Interviewer: What surface of the target does this nanobody cover?

Designer: A mostly helical patch, with adjoining loops, on a UspA domain-containing protein from Archaeoglobales. All the structures and binding changes we discuss are computed predictions, not experimental observations.

Interviewer: The target sequence is: MKVLVPLDFSKEAEKALEFAKKHGWSVIVLHVLEESMLEKVYPWFSKPGMDFKKFVEERLREVEKELEKYDAEKRIVKTGKCWKAIIETAEEEGVDMIVMTERGSGAVEMQEFVLGSCAEKVARHAKKPVLIVR

The starting nanobody is: QVQLQESGGGLVQAGGSLRLSCAASGTTFNIVAMGWYRQAPGKEREFVAAIGKDGDTNYADSVKGRFTISRDNAKNTVYLQMNSLKPEDTAVYYCAVLRENPRTLNFYQYWGQGTQVTVSS

The predicted pose of the binder on its target:
């Protein structure tokens, strides 16, 4: 079994990775850098020689280093909308299933009993099976 | 959490100078940058200047050459020296900090309550 595990580096998201590894599945981890966050913080880093494209590239390198800490068969970083990047990667890599948690780092306060917006959209739009780990 | 307290605002004539200060307290250990935004009446809040941990500075084009940002890391305090002030600089100035969660790599912006700067002609 080959699975895609999206991560935001939170302890909550790590439950999905732990579940997949416990079952001995082949795991591909994915992190999605949300463009809206990068656009919001870019002014803090803007200077000669650091346009938005270079800022994104430097951030990708930082995330790639962080992903190296995870034991997985393959590690992927993408930019864009969380749910679109997850679905596209699942198709591109030919995974059997997407394994994720019901919430990420941004979903805590109002949505304890509701899927986070990324997980909800993945569950609604994915063509692959989606497993939500609690 | 991070708590921010601005000081140094006030009324000044065009061509004059002001120095703003902002002290950060609370959970300050992952502050990667400190800076200033401003909001004029009827406008959106806009970036003014930032200074990073390593002393790198960024300025909005509208203030380059007139404003200087500096930082005292021991006091977690950022300063904005505003010279050659124009009526267009009239705004509420907000101290801001950027934190990075070292585990999630997410950025979080924290804001002060703001201090009024008024530049009369």
């Amino acid at each position: 079994m080959k699975v895609l595990v999206p991560l935001d580096f939170s302890k909550e998201a790590e439950k999905a990775l732990e579940f997949a590894k416990k079952h001995g599945w082949s795991v591909i981890v994915l992190h999605v850098l949300e463009e809206s966050m990068l656009e919001k913080v870019y002014p803090w880093f803007s200077k000669p020689g650091m346009d938005f494209k270079k800022f994104v590239e430097e951030r990708l390198r930082e995330v790639e280093k962080e992903l190296e800490k995870y034991d997985a068969e393959k590690r992927i970083v993408k930019t864009g909308k969380c749910w679109k990047a997850i679905i596209e990667t699942a198709e591109e890599e030919g995974v059997d299933m997407i394994v994720m948690t019901e919430r990420g780092s941004g979903a805590v306060e109002m949505q304890e009993f509701v899927l986070g917006s990324c997980a909800e959209k993945v569950a609604r739009h994915a063509k692959k099976p989606v497993l939500i780990v609690r | 959490q991070v708590q921010l307290q601005e000081s140094g605002g006030g009324l000044v004539q065009a061509g004059g100078s002001l120095r703003l200060s902002c002290a950060a307290s609370g959970t300050t250990f992952n502050i990667v940058a400190m800076g200033w935004y401003r909001q004029a009446p009827g406008k959106e809040r806009e970036f003014v200047a930032a200074i990073g941990k390593d002393g790198d500075t960024n300025y909005a084009d509208s203030v380059k050459g007139r404003f200087t940002i500096s930082r005292d890391n021991a006091k977690n305090t950022v300063y904005l020296q505003m010279n050659s002030l124009k009526p267009e600089d009239t705004a509420v100035y907000y101290c801001a900090v950027l934190r990075e969660n070292p585990r999630t790599l997410n950025f979080y912006q924290y804001w002060g309550q703001g201090t009024q700067v008024t530049v009369s002609s």

Numbering runs sequentially along each chain, without an antibody scheme. The first round changes binder glutamate 100 to glutamine and glutamine 109 to glutamate. What happens?

Designer: Glu100 starts in a salt bridge with target Arg59, and Gln109 rests against target Lys40. The pair outperforms the start in silico and becomes the parent sequence, the one that further replacements build on. Gln100 hydrogen-bonds to target Glu62, while Glu109 forms a salt bridge with Lys40 and a hydrogen bond to target Trp44. Binder Leu105 gains contact with Glu62 but loses a backbone hydrogen bond to Arg59. The negative charge may be better placed at 109, though neither replacement is tested alone.

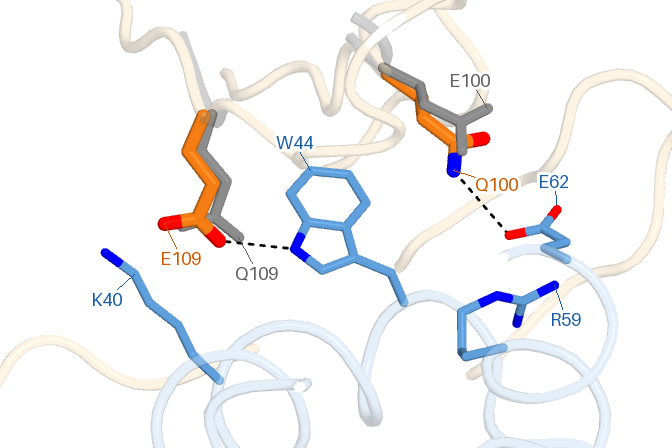
Binder glutamate 100 to glutamine and glutamine 109 to glutamate, with old side chains gray, new ones orange, and target Lys40, Trp44, Arg59 and Glu62 blue. Each close-up shows one of several predicted models, with close polar atoms joined by dashes; some don't hold up in repeat predictions, and the text doesn't count them.

Interviewer: What about binder glycine 52 to threonine with tyrosine 108 to phenylalanine?

Designer: Neither original residue has a steady target contact. This version underperforms the parent sequence in silico. Thr52 reaches target Phe45 and Phe108 finds no lasting partner, so the contacts don't explain the decline.

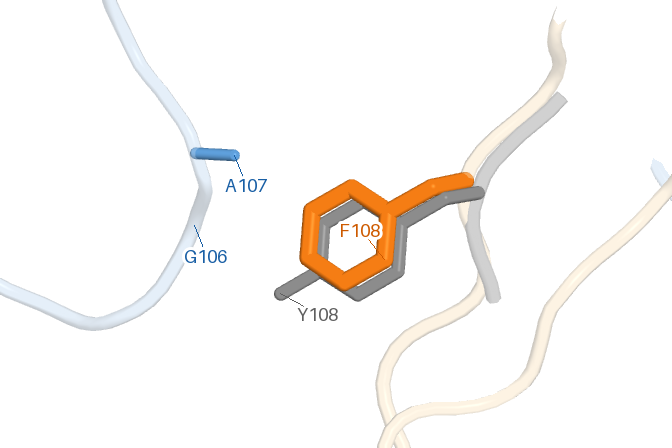
Binder tyrosine 108 to phenylalanine, with target Gly106 and Ala107.

Interviewer: And tyrosine 108 to phenylalanine alone?

Designer: That removes a hydroxyl from a ring with no steady partner, and it underperforms in silico. Phe108 lies against target Met110, but binder Gln100 loses its hydrogen bond to target Glu62, possibly because the binding loop adjusts.

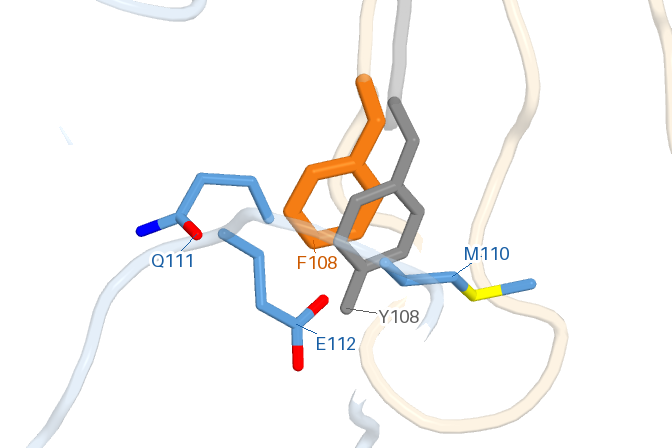
Binder tyrosine 108 to phenylalanine, with target Met110, Gln111 and Glu112.

Interviewer: How does binder threonine 104 to isoleucine fare?

Designer: Thr104 only grazes target Asp8, Phe9 and Ser10. The replacement underperforms in silico, and no reliable bound arrangement emerges. A larger, wholly nonpolar side chain may suit this partly polar loop less well.

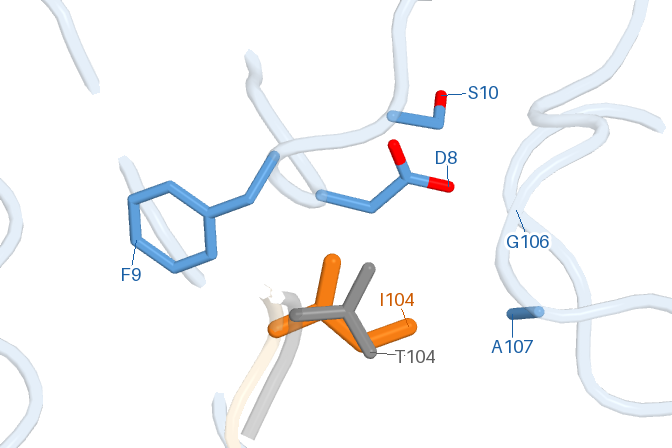
Binder threonine 104 to isoleucine, with target Asp8, Phe9 and Ser10.

Interviewer: Next come binder threonine 57 to aspartate and arginine 103 to phenylalanine.

Designer: Thr57 brushes target Ser46 and Lys47. Arg103 hydrogen-bonds to the backbone of target Phe9 and pairs with target Glu14, despite the target's positive Lys11 nearby. In silico, the variant underperforms by a wide margin, and its placement is uncertain. Phenylalanine can supply neither of arginine's polar interactions, a plausible cost, although Asp57 may contribute.

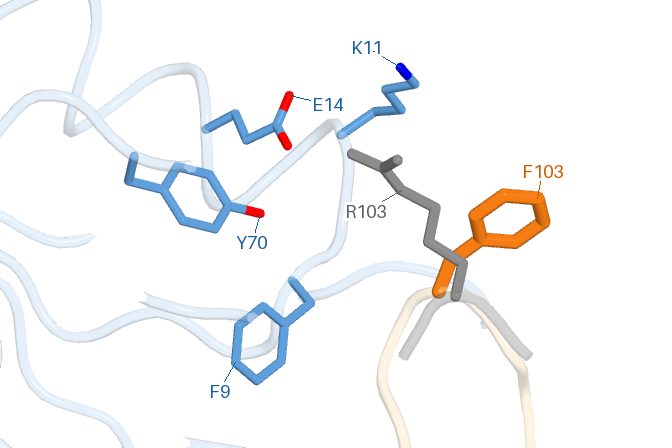
Binder arginine 103 to phenylalanine, with target Phe9, Lys11, Glu14 and Tyr70.

Interviewer: What follows from binder aspartate 56 to tryptophan and glutamate 109 to tryptophan?

Designer: Asp56 forms a salt bridge with target Lys47, while Glu109 engages target Lys40 and Trp44. This round underperforms heavily in silico, giving no dependable structure. Exchanging two lysine-paired acids for bulky rings probably sacrifices both attraction and fit.

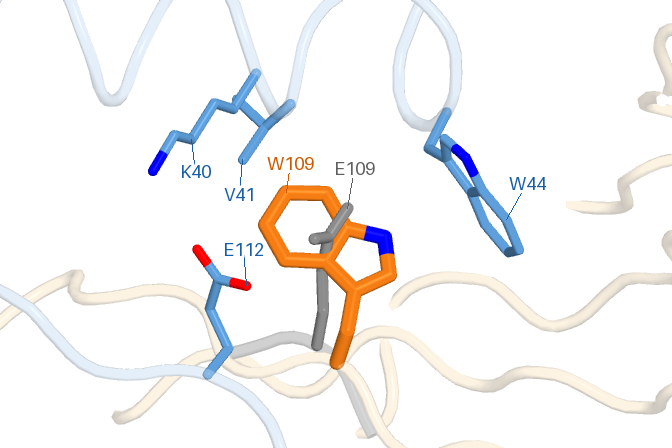
Binder glutamate 109 to tryptophan, with target Lys40, Val41 and Trp44.

Interviewer: Suppose the only replacement is binder glutamate 109 to aspartate.

Designer: Glu109 spans target Lys40 and Trp44, and aspartate offers the same charge with one carbon fewer. It greatly underperforms in silico. The complex is too uncertain to read contacts from, but the result suggests that reach matters here and charge alone is insufficient.

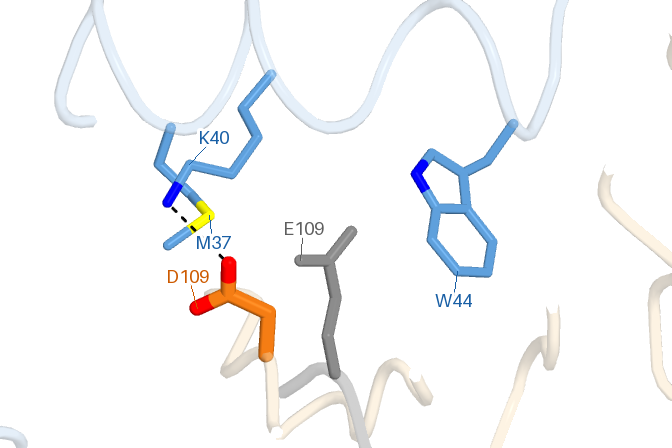
Binder glutamate 109 to aspartate, with target Met37, Lys40 and Trp44.

Interviewer: And binder methionine 34 to leucine with glutamate 109 to phenylalanine?

Designer: Met34 skims target Trp44, while Glu109 hydrogen-bonds to it and pairs with target Lys40. The combination underperforms sharply in silico, with no trustworthy placement. Losing glutamate's polar interactions is a likely cause, though Leu34's share is unknown.

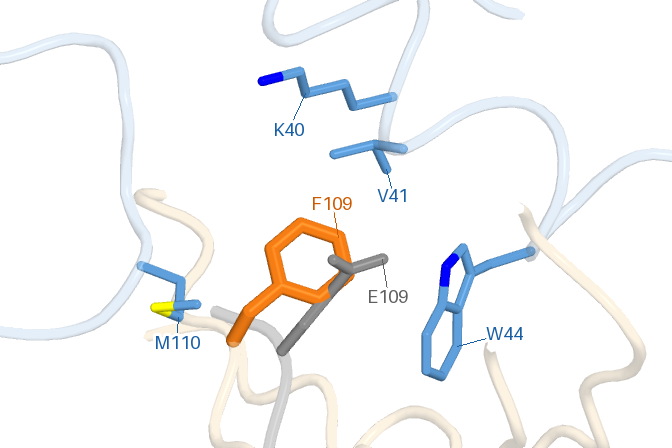
Binder glutamate 109 to phenylalanine, with target Lys40, Val41 and Trp44.

Interviewer: What about binder arginine 99 to tyrosine with tyrosine 108 to phenylalanine?

Designer: Neither residue consistently touches the target beforehand. Together the replacements outperform the parent sequence in silico, and both are carried forward. Phe108 settles against target Gln111 and Glu112, while Tyr99 has no steady partner. Since Phe108 alone underperforms, Tyr99 appears to make the difference in this pairing, perhaps by influencing the loop's shape.

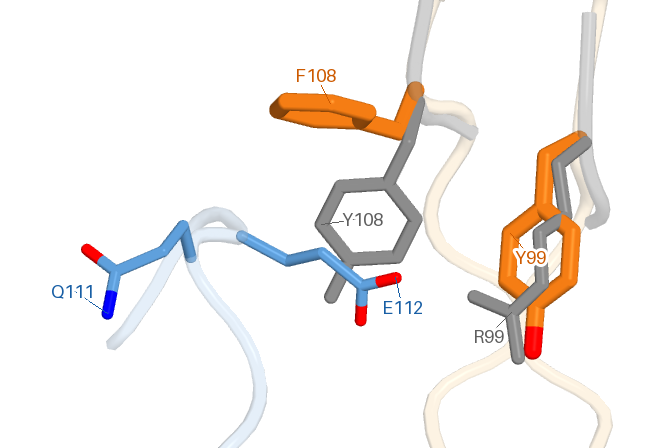
Binder arginine 99 to tyrosine and tyrosine 108 to phenylalanine, with target Gln111 and Glu112.

Interviewer: How do binder glycine 35 to asparagine and glutamate 109 to isoleucine compare with that?

Designer: Gly35 lightly touches target Trp44, and Glu109 still bonds to both that ring and target Lys40. The result underperforms severely in silico. Both new side chains contact Trp44, but binder Ala50 loses it, and binder Asn58 loses contacts with target Pro43 and Ser46. Nonpolar contact seems a poor substitute for glutamate's bonds, and Asn35 may crowd the site.

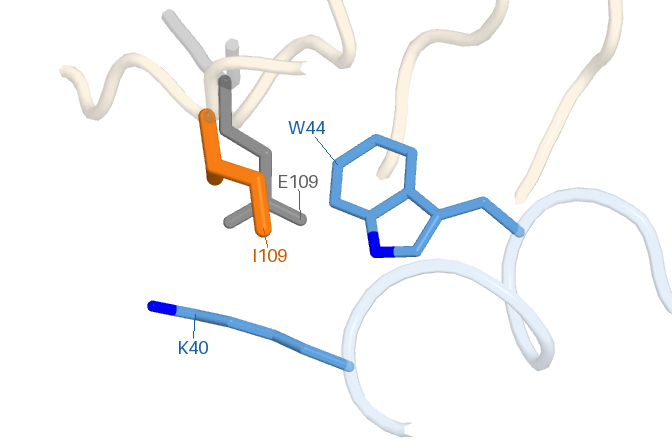
Binder glutamate 109 to isoleucine, with target Lys40 and Trp44.

Interviewer: Then binder aspartate 56 to asparagine and glutamate 109 to proline?

Designer: These acids pair with target Lys47 and Lys40, respectively. In silico the variant underperforms by a large margin, and how it would sit is unclear. Both charges disappear, and proline may also distort the backbone.

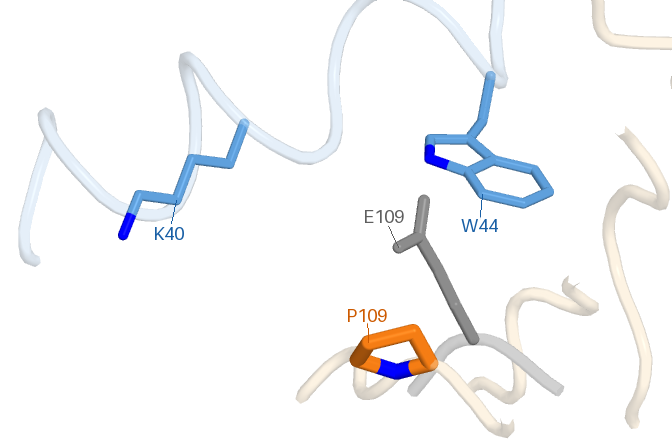
Binder glutamate 109 to proline, with target Lys40 and Trp44.

Interviewer: What happens with binder methionine 34 to leucine and aspartate 56 to alanine?

Designer: Met34 has only glancing contact with target Trp44, while Asp56 lies against target Lys47 in a salt bridge. The design underperforms in silico. Leu34 remains marginal and Ala56 scarcely reaches Lys47, although binder Leu105 picks up target Phe9. The missing salt bridge is the likeliest explanation, but it isn't isolated.

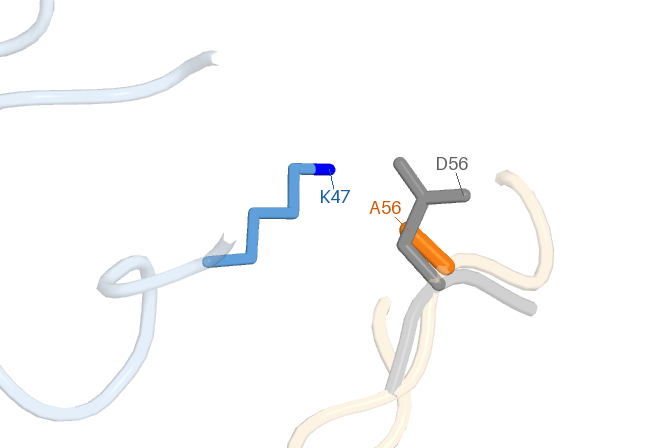
Binder aspartate 56 to alanine, with target Lys47.

Interviewer: And binder aspartate 56 to threonine with tyrosine 99 to glutamine?

Designer: Asp56 has that bridge to target Lys47, and Tyr99 has no regular contact. This pair underperforms markedly in silico. Thr56 touches Lys47 without a complementary charge, and Gln99 stays unengaged. Binder Asn58, Gln100 and Leu105 lose interactions with target Ser46, Glu62 and Glu66, respectively. Both the lost charge and an altered loop could contribute.

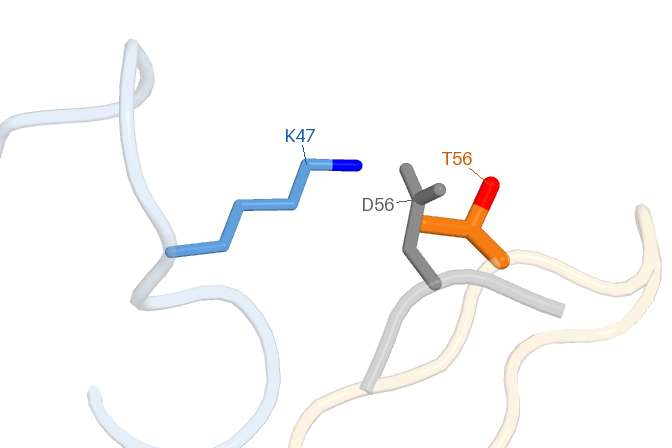
Binder aspartate 56 to threonine, with target Lys47.

Interviewer: Another round takes binder threonine 104 to arginine and phenylalanine 108 to tyrosine.

Designer: In the current parent sequence, Thr104 hydrogen-bonds to target Glu112, and Phe108 leans on target Gln111 and Glu112. The variant strongly underperforms in silico. Arg104 forms a salt bridge with target Asp8, and Tyr108 touches the target's own Glu109. Binder Leu105 gains target Phe9, but binder Gln100 loses its bond to target Glu62. The new contacts apparently fail to make up for those displaced.

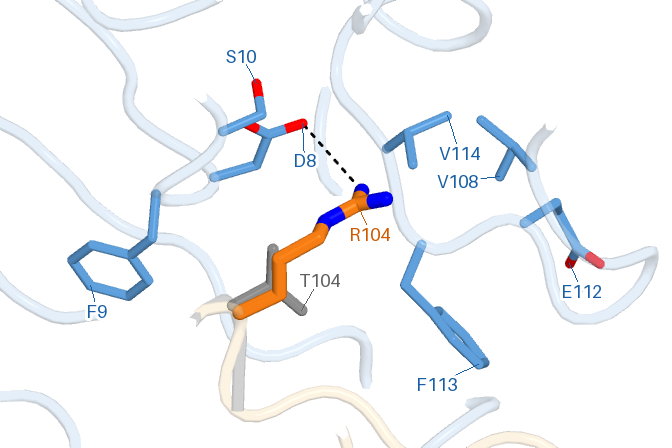
Binder threonine 104 to arginine, with target Asp8, Phe9, Ser10 and Glu112.

Interviewer: What of binder glycine 35 to threonine and threonine 104 to serine?

Designer: Gly35 just reaches target Trp44, and Thr104 bonds to target Glu112. In silico, this underperforms the parent sequence. Thr35 has no steady contact, Ser104 meets target Phe9, and the nanobody shifts. Binder Val32 gains target Trp44 and Phe45, and binder Arg103 bonds to target Tyr70. However, binder Tyr37 no longer rests on Trp44, and binder Asp56 parts from target Lys47. Added bulk at 35 might drive the shift, but either replacement could be responsible.

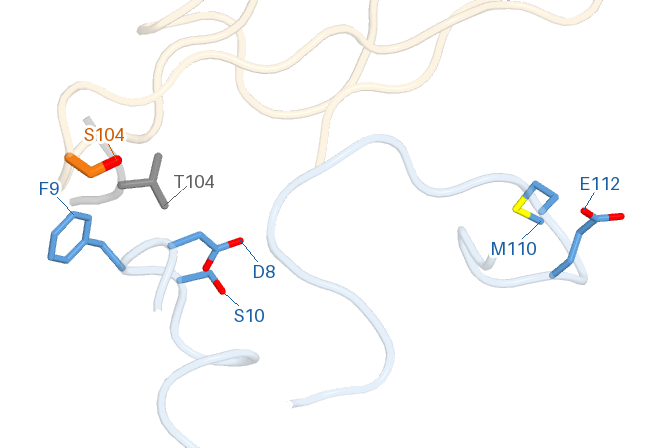
Binder threonine 104 to serine, with target Asp8, Phe9, Ser10 and Glu112.

Interviewer: How about binder phenylalanine 108 to lysine?

Designer: Phe108 sits against target Gln111 and Glu112. Lysine outperforms it in silico and is kept. Lys108 makes no steady target contact, so direct contacts don't explain the gain. A flexible, charged side chain may suit an exposed position near the target's acidic residues.

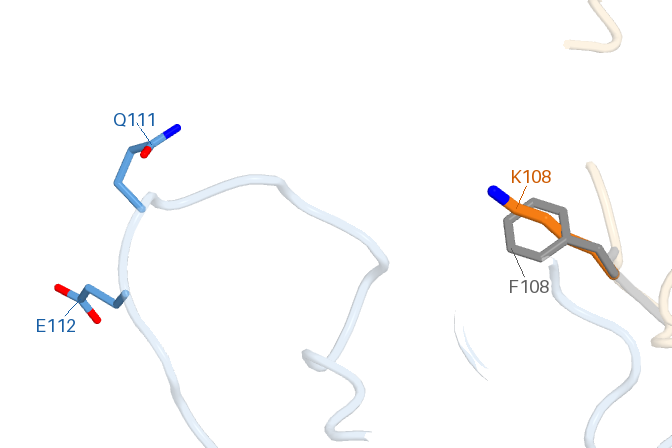
Binder phenylalanine 108 to lysine, with target Gln111 and Glu112.

Interviewer: Which design comes out best overall?

Designer: The one carrying Tyr99, Gln100, Lys108 and Glu109. It far outperforms the start in silico, with moderate confidence in its predicted interface. Its sequence is: QVQLQESGGGLVQAGGSLRLSCAASGTTFNIVAMGWYRQAPGKEREFVAAIGKDGDTNYADSVKGRFTISRDNAKNTVYLQMNSLKPEDTAVYYCAVLYQNPRTLNFKEYWGQGTQVTVSS

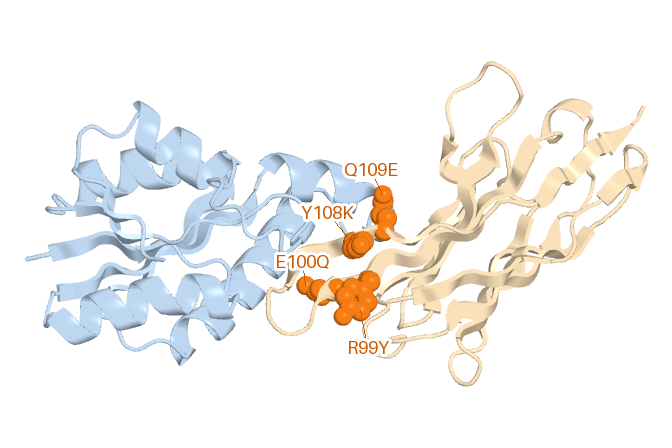
The whole final complex, with the target pale blue, the binder pale orange and side chains that differ from the start as orange spheres.

Interviewer: So what does this target want from a binder?

Designer: The predictions favor a close fit around target Trp44, supplied by binder Ala33, Tyr37, Ala50, Ala96 and Leu98. Binder Leu98 and Phe107 cover the target's hydrophobic Val41 and Phe45, while binder Leu105 lies along target Glu62, Val63 and Glu66.

Around that core, they favor well-placed polar groups. The clearest is glutamate at binder 109, which hydrogen-bonds to Trp44. Its salt bridge to target Lys40 appears in earlier parent sequences, though not in the final model. Binder Asp56 and Arg103 complement target Lys47 and Glu14, and binder Asn58 and Gln100 hydrogen-bond to the target's Ser46 backbone and Glu62. Binder Tyr99 and Lys108 are favored without steady contacts, so positions off the interface deserve attention too.

The predictions argue against replacing binder Glu109, even with aspartate, and favor keeping Thr104. They also lean against removing the charges at binder 56 and 103 or enlarging Gly35, though that evidence comes only from paired replacements.